# Designing a minibinder against a GNAT family N-acetyltransferase

The target was a GNAT family N-acetyltransferase from the Bacteroidota/Chlorobiota group.

Target sequence: MTIRQATVADYDRIAQLFRNTILNVNIRHYSPEQVKVWSERVKDTPRWLRKITDQYFLLVEDGDELQGMGSITPDGYLDMMYVSHLHQGKGIARMLVEKLEAFARKREVSLIRVDVSLTARPFFERMGFRIVRPQKVEMDGLIFDNFVMEKQL

Starting minibinder: MTKDEIAKEQYERFLQLQEELKKQGNKDKAIPMAAKLFIEQHNEFLKTKDKDYLEATQFILNQLEKIANQ

Backbone model:
Amino acid sequence: MTIRQATVADYDRIAQLFRNTILNVNIRHYSPEQVKVWSERVKDTPRWLRKITDQYFLLVEDGDELQGMGSITPDGYLDMMYVSHLHQGKGIARMLVEKLEAFARKREVSLIRVDVSLTARPFFERMGFRIVRPQKVEMDGLIFDNFVMEKQL
Amino acid sequence: MTKDEIAKEQYERFLQLQEELKKQGNKDKAIPMAAKLFIEQHNEFLKTKDKDYLEATQFILNQLEKIANQ
């Protein structure tokens, strides 16, 4: 199992991981209509290529299999955290967060911010993030409850 | 430059880079994946004229340039 930074050539595998995780994991807390709308955000290819180019964007791989991904902006916004439904419970999410925090510390960022799904909230609480406030996000006419969370480094 | 002129220059550069990578005998797995993605995003620009696709094709060219200059 290896961790490396993504390139634009990884887009198809990143998109597949994003879609599959939402459809198979986030369905536990969100309706079928919500997960469909959310999973289809992968179709905005230019936006995703900008994320890959502008963020510290890590992939966790075992051979040719992409098992997880995580990303953080240079100013401390943890944007992506997705682990394959086939590889849950293997410490992948913890490893990603630890690497992203190390990047933030090296850039002298003191506060990490993240928008956290209902599904991911318990994980981020275990990693020492605290809830700042609940929030509602609209996508294509549907409302998604989530949380603004932070961690002081 | 107009968006159409930018797209034409990007496509010409893409062809140059593919030829350079072929002459190098470069087997990097990223090359065919990036090339496929370039063509897809270029075609979306031709269809929609949305400038976001020109940004996408530029990101891909930057990656191919990096590989070619390794």
């Amino acid at each position: 199992m290896t961790i490396r930074q993504a390139t634009v050539a990884d887009y198809d595998r990143i998109a597949q991981l994003f879609r599959n995780t939402i459809l198979n994991v986030n369905i536990r807390h969100y309706s079928p209509e919500q997960v469909k709308v959310w999973s289809e955000r992968v179709k905005d290819t230019p936006r995703w290529l900008r994320k890959i180019t502008d963020q510290y964007f890590l992939l966790v791989e075992d051979g040719d299999e992409l098992q997880g991904m995580g990303s953080i902006t240079p100013d401390g916004y943890l944007d992506m955290m997705y682990v394959s439904h086939l590889h849950q419970g293997k410490g992948i999410a913890r490893m990603l967060v630890e690497k992203l925090e190390a990047f933030a510390r090296k850039r002298e960022v003191s506060l990490i911010r993240v928008d956290v799904s209902l599904t991911a909230r318990p994980f981020f609480e275990r990693m020492g993030f605290r809830i700042v406030r609940p929030q509602k996000v609209e996508m294509d006419g549907l409302i998604f409850d989530n949380f603004v969370m932070e961690k002081q480094l | 430059m107009t968006k159409d002129e930018i797209a034409k220059e990007q496509y010409e550069r893409f062809l140059q880079l593919q030829e350079e990578l072929k002459k190098q005998g470069n087997k990097d797995k990223a090359i065919p994946m990036a090339a496929k993605l370039f063509i897809e995003q270029h075609n979306e620009f031709l269809k929609t004229k949305d400038k976001d696709y020109l940004e996408a094709t530029q990101f891909i060219l930057n990656q191919l340039e990096k590989i070619a200059n390794q």

All structures, and the effect of every mutation, were computed rather than measured.

## Along the binder's third helix

Upon D52L, the complex was predicted to form far less readily than with the starting design. Binder Asp52 had packed against target Pro46, and leucine did too, so the contacts did not explain the drop. A small charged side chain may simply have suited this spot better than a greasy one. The starting design stayed in place.

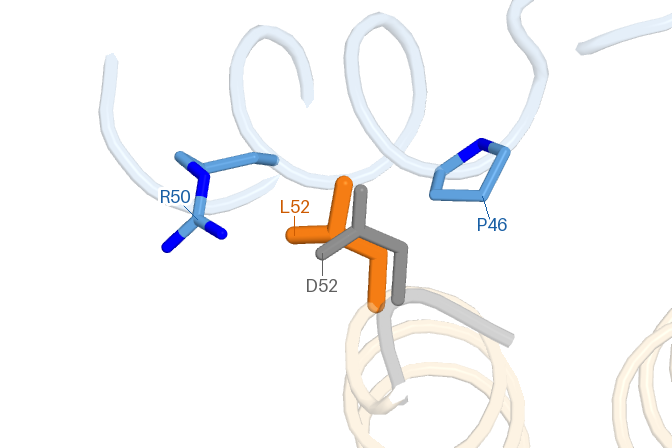
D52L near target Pro46 and Arg50, with the old side chain gray, the new one orange and target residues blue. Only one of the repeated predictions is pictured each time, with dashes for its possible hydrogen bonds; the text counts only contacts that most of the models share.

With K66I, predicted affinity rose, and this became the best design so far. Neither lysine nor isoleucine at this position made steady contact with the target. Elsewhere, binder Lys29 gained a salt bridge to target Asp64, while binder Glu40 came close to the like-charged target Asp12. The benefit was presumably indirect, perhaps a small adjustment in how the helices sat.

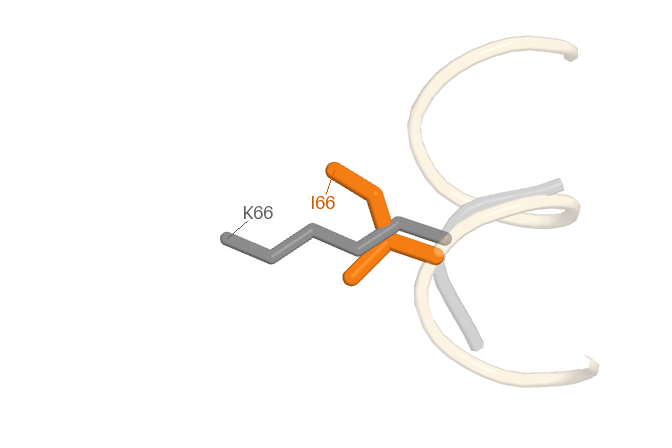
K66I, with no target residue close enough to be drawn.

Q63N rendered the binder much less potent in the prediction and was dropped. Binder Gln63 had lain against target Thr7 and Val8, whereas asparagine, one methylene shorter, reached only Val8. Binder Glu40 also left the vicinity of target Asp12, but easing that repulsion evidently did not compensate. Reach seemed to matter, since the amide group itself was preserved.

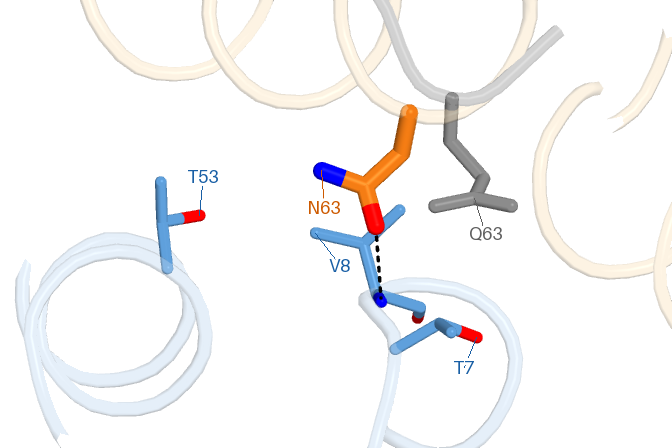
Q63N with target Thr7, Val8 and Thr53.

As for E55D, the modelled binder held the target more loosely than the best design so far, so glutamate stayed. Both acids formed a salt bridge with target Arg50, leaving no lost contact to blame. Aspartate is a poorer helix former, which may have been the cost.

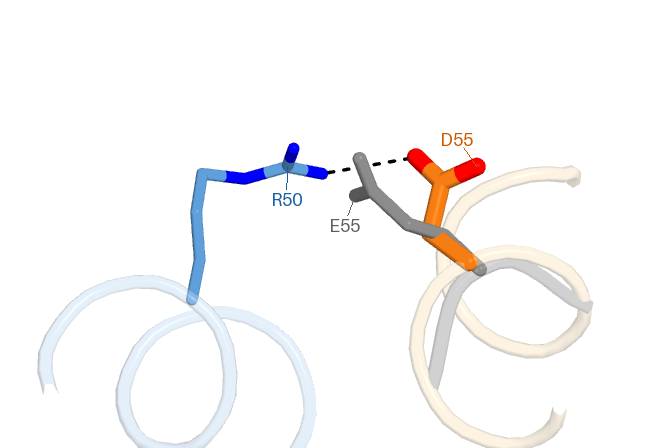
E55D beside target Arg50.

## The second helix and its target neighbors

L37Q was expected to impair binding and was not kept. Binder Leu37 had packed against target Tyr11 and Leu49. Glutamine retained Tyr11 and added a hydrogen bond to target Asp12, but lost Leu49. The new polar contact was apparently a poor trade for burying a hydrocarbon side chain against this hydrophobic patch.

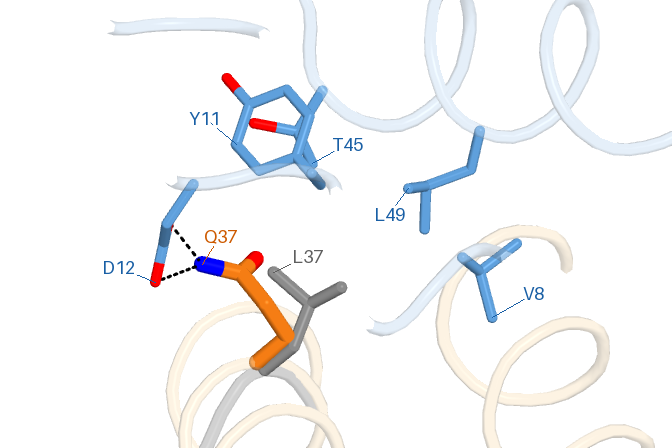
L37Q among target Val8, Tyr11, Asp12, Thr45 and Leu49.

After K36S, the complex formed far less readily in the prediction, and lysine was retained. Binder Lys36 had made a salt bridge with target Asp12, while the serine design could not be placed on the target with any confidence. Serine has neither the charge nor the length for that pairing, which suggested that the bridge helped anchor the binder.

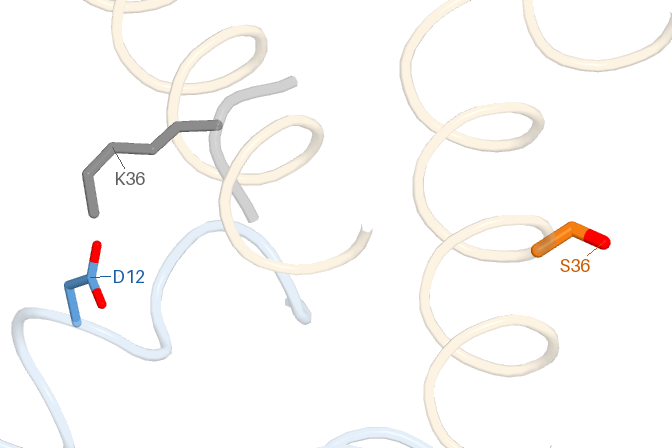
K36S laid onto the earlier design's pose, beside target Asp12.

Under M33K, computed affinity moved upward, making K66I/M33K the best design so far. Binder Met33 had rested on target Ala9, and the lysine now sat near target Arg13. Neighboring positive charges would ordinarily repel, so the contacts offered no clear reason for the gain. Possibly this position favored a side chain more comfortable in water.

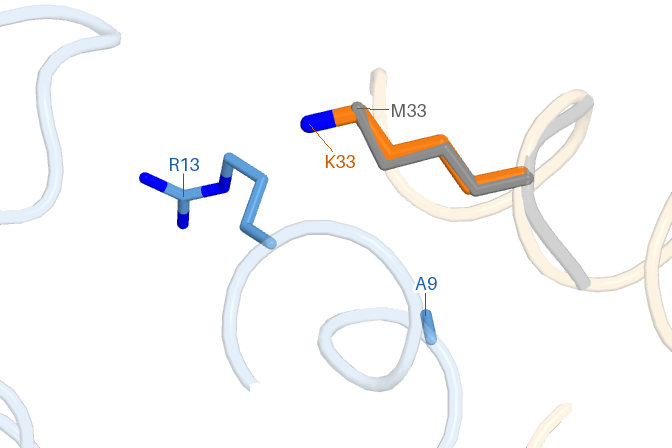
M33K with target Ala9 and Arg13.

Q41T left the binder far less potent by prediction and was discarded. Binder Gln41 had packed against target Thr45, but with threonine no reliable binding arrangement emerged. Threonine is shorter and branches next to the backbone, so it may have failed to span the gap while also sitting less well in the helix.

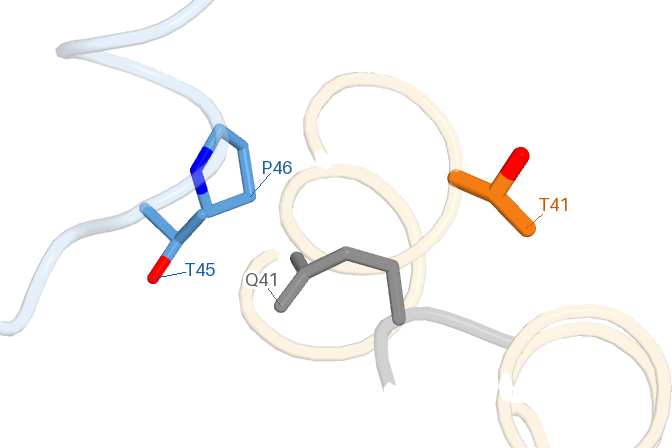
Q41T laid onto the earlier design's pose, with target Thr45 and Pro46.

## Facing the target helix from Pro46 to Thr53

With E55I, the binder was predicted to hold the target far more loosely, and the mutation was set aside. The salt bridge from binder Glu55 to target Arg50 gave way to a glancing contact. Aspartate had kept that bridge and still fared worse, so charge could not be the whole story. A branched hydrophobic group beside the arginine may have been a liability in itself.

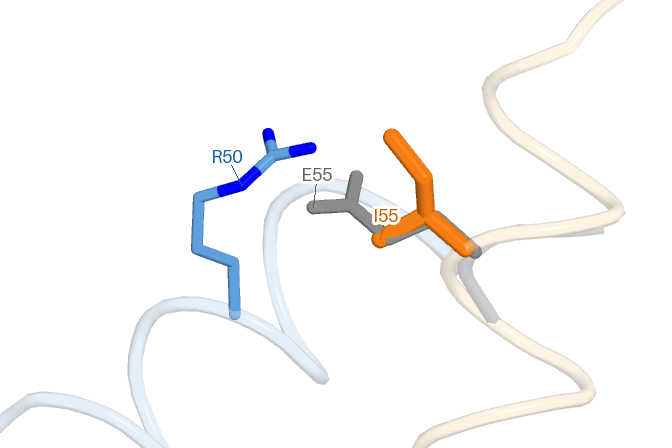
E55I beside target Arg50.

A56I was expected to impair binding severely and was not carried forward. Binder Ala56 had packed against target Pro46, and the isoleucine design yielded no trustworthy placement. Alanine's lone methyl group lets helices approach closely, and the larger side chain probably did not fit.

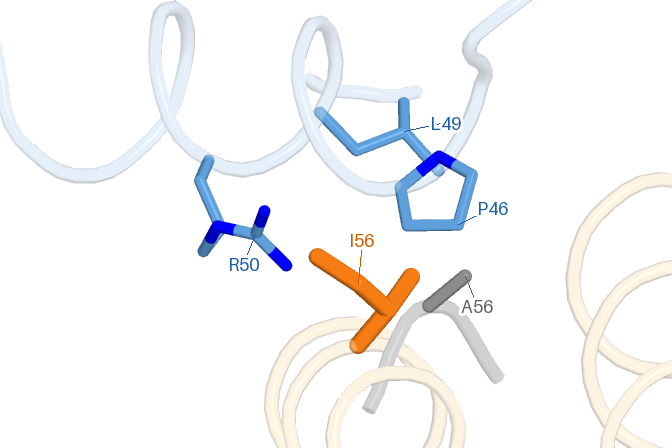
A56I with target Pro46, Leu49 and Arg50.

Upon Y53M, the modelled complex formed less readily, so tyrosine remained. Methionine touched target Pro46 just as binder Tyr53 had, and the contacts alone did not separate them. Aromatic rings stack well against proline, however, and a flexible chain may have been a poorer substitute.

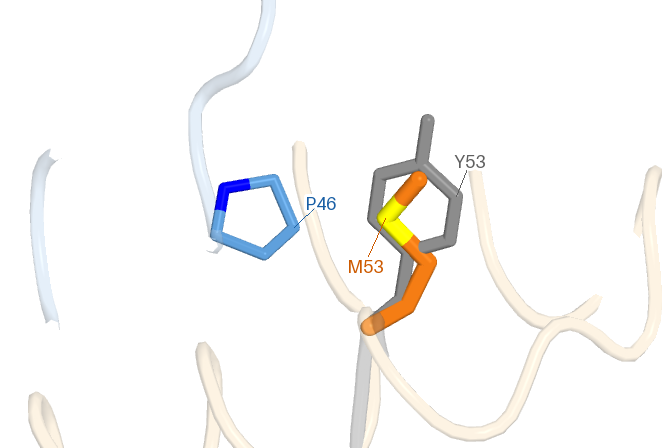
Y53M against target Pro46.

Predicted affinity increased with F59L, and K66I/M33K/F59L became the best design so far. Leucine packed against target Leu49, Arg50 and Thr53, as binder Phe59 had. With the partners unchanged, the likely difference was fit: a smaller aliphatic side chain may have settled against the target helix more easily than a rigid ring.

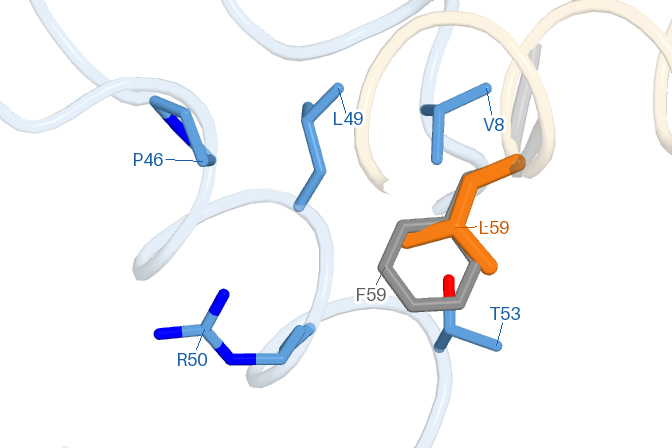
F59L among target Val8, Pro46, Leu49, Arg50 and Thr53.

A56V made the binder much less potent in the model, and alanine stayed. Valine kept the contact with target Pro46 and added target Leu49, yet binder Glu55 lost its salt bridge to target Arg50. Together with the isoleucine result, this suggested that branched bulk here disturbed the seating of the helix, whatever extra surface it touched.

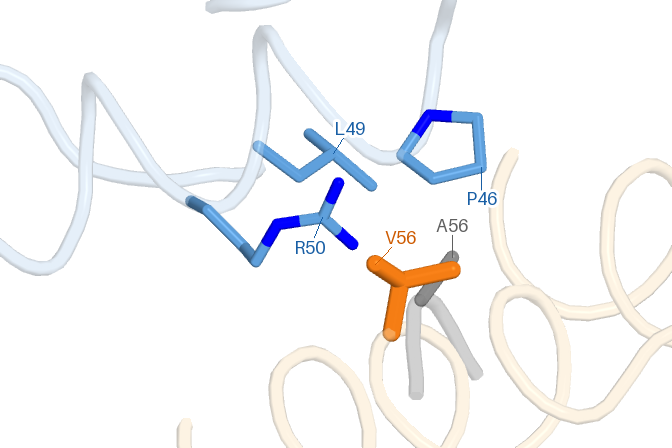
A56V with target Pro46, Leu49 and Arg50.

## Around the rim of the interface

The K29E design was predicted to bind about as tightly as the best design so far and did not replace it. By then binder Lys29 only grazed target Asp64, and glutamate made no steady target contact. Tolerance of a charge reversal implied that the salt bridge seen earlier contributed little at this stage.

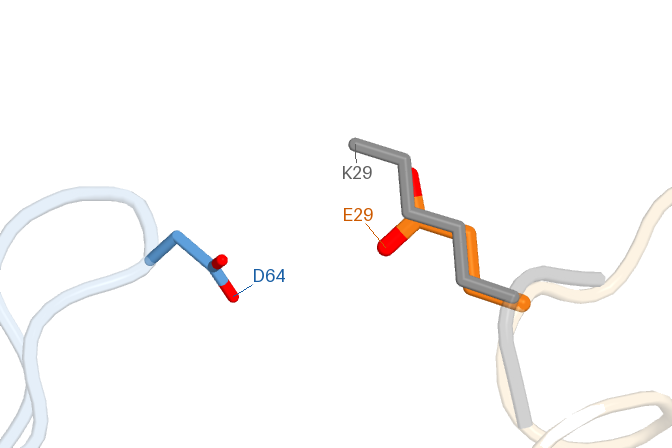
K29E near target Asp64.

A34L made little difference to predicted binding and was not adopted. Binder Ala34 had just brushed target Ala9, while leucine packed against both Val8 and Ala9. There was evidently room for the larger side chain, but the added contact brought no clear reward.

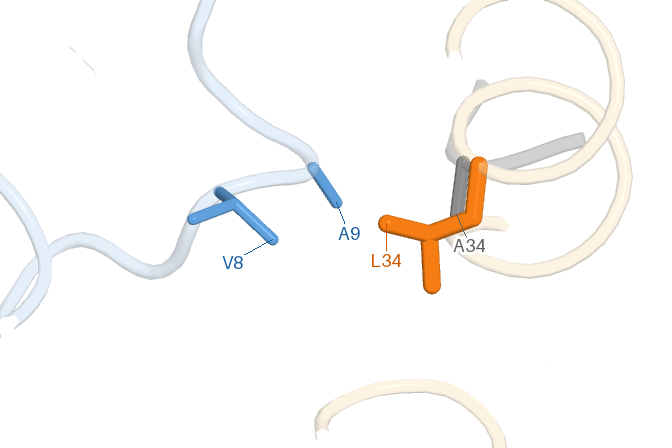
A34L with target Val8 and Ala9.

After E55S, the computed complex formed about as readily as before, and glutamate was kept. Serine made no steady target contact, so the salt bridge from binder Glu55 to target Arg50 appeared dispensable, at least with Leu59 present. Aspartate and isoleucine, tried on earlier designs, had therefore probably suffered from their own shape or chemistry.

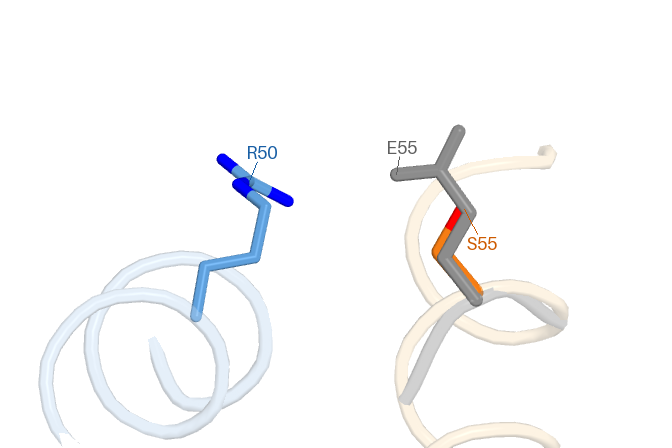
E55S near target Arg50.

## The complex as a whole

The best design overall carried M33K/F59L/K66I. It was predicted to bind far better than the starting design, with a confidently modelled interface in which binder Lys33 packed on target Ala9 while remaining near Arg13.

Final minibinder: MTKDEIAKEQYERFLQLQEELKKQGNKDKAIPKAAKLFIEQHNEFLKTKDKDYLEATQLILNQLEIIANQ

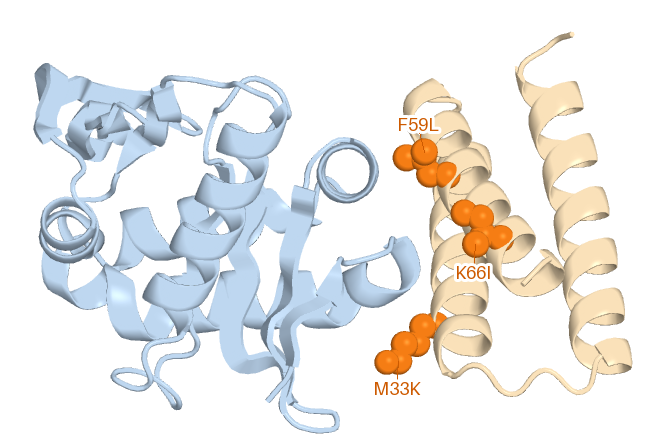
The whole final complex, with the target pale blue, the binder pale orange and side chains that differ from the start shown as orange spheres.

## What this target wants from a binder

The predictions favored a snug fit along the target helix running from Thr45 to Thr53. Around target Pro46, the binder did best with a tiny Ala56, an aromatic Tyr53 and Asp52 rather than leucine. Target Leu49 was covered by the binder's aliphatic Leu37, Leu59 and Ile60, though the last was never varied. Long polar side chains were preferred at binder Gln41, against target Thr45, and Gln63, against target Thr7 and Val8.

Of the salt bridges, binder Lys36 to target Asp12 appeared the most important. Binder position 55 accepted glutamate or serine, and positions 29 and 34 tolerated the changes tried. Lys33 and Ile66 were favored for reasons the contacts left unclear.

The predictions argued against branched bulk at binder position 56, shorter side chains at 36, 41 and 63, a polar residue at 37, and aspartate or isoleucine at 55. They also gave no reason to add contacts for their own sake, since the helpful mutations seemed to work through fit or indirect effects.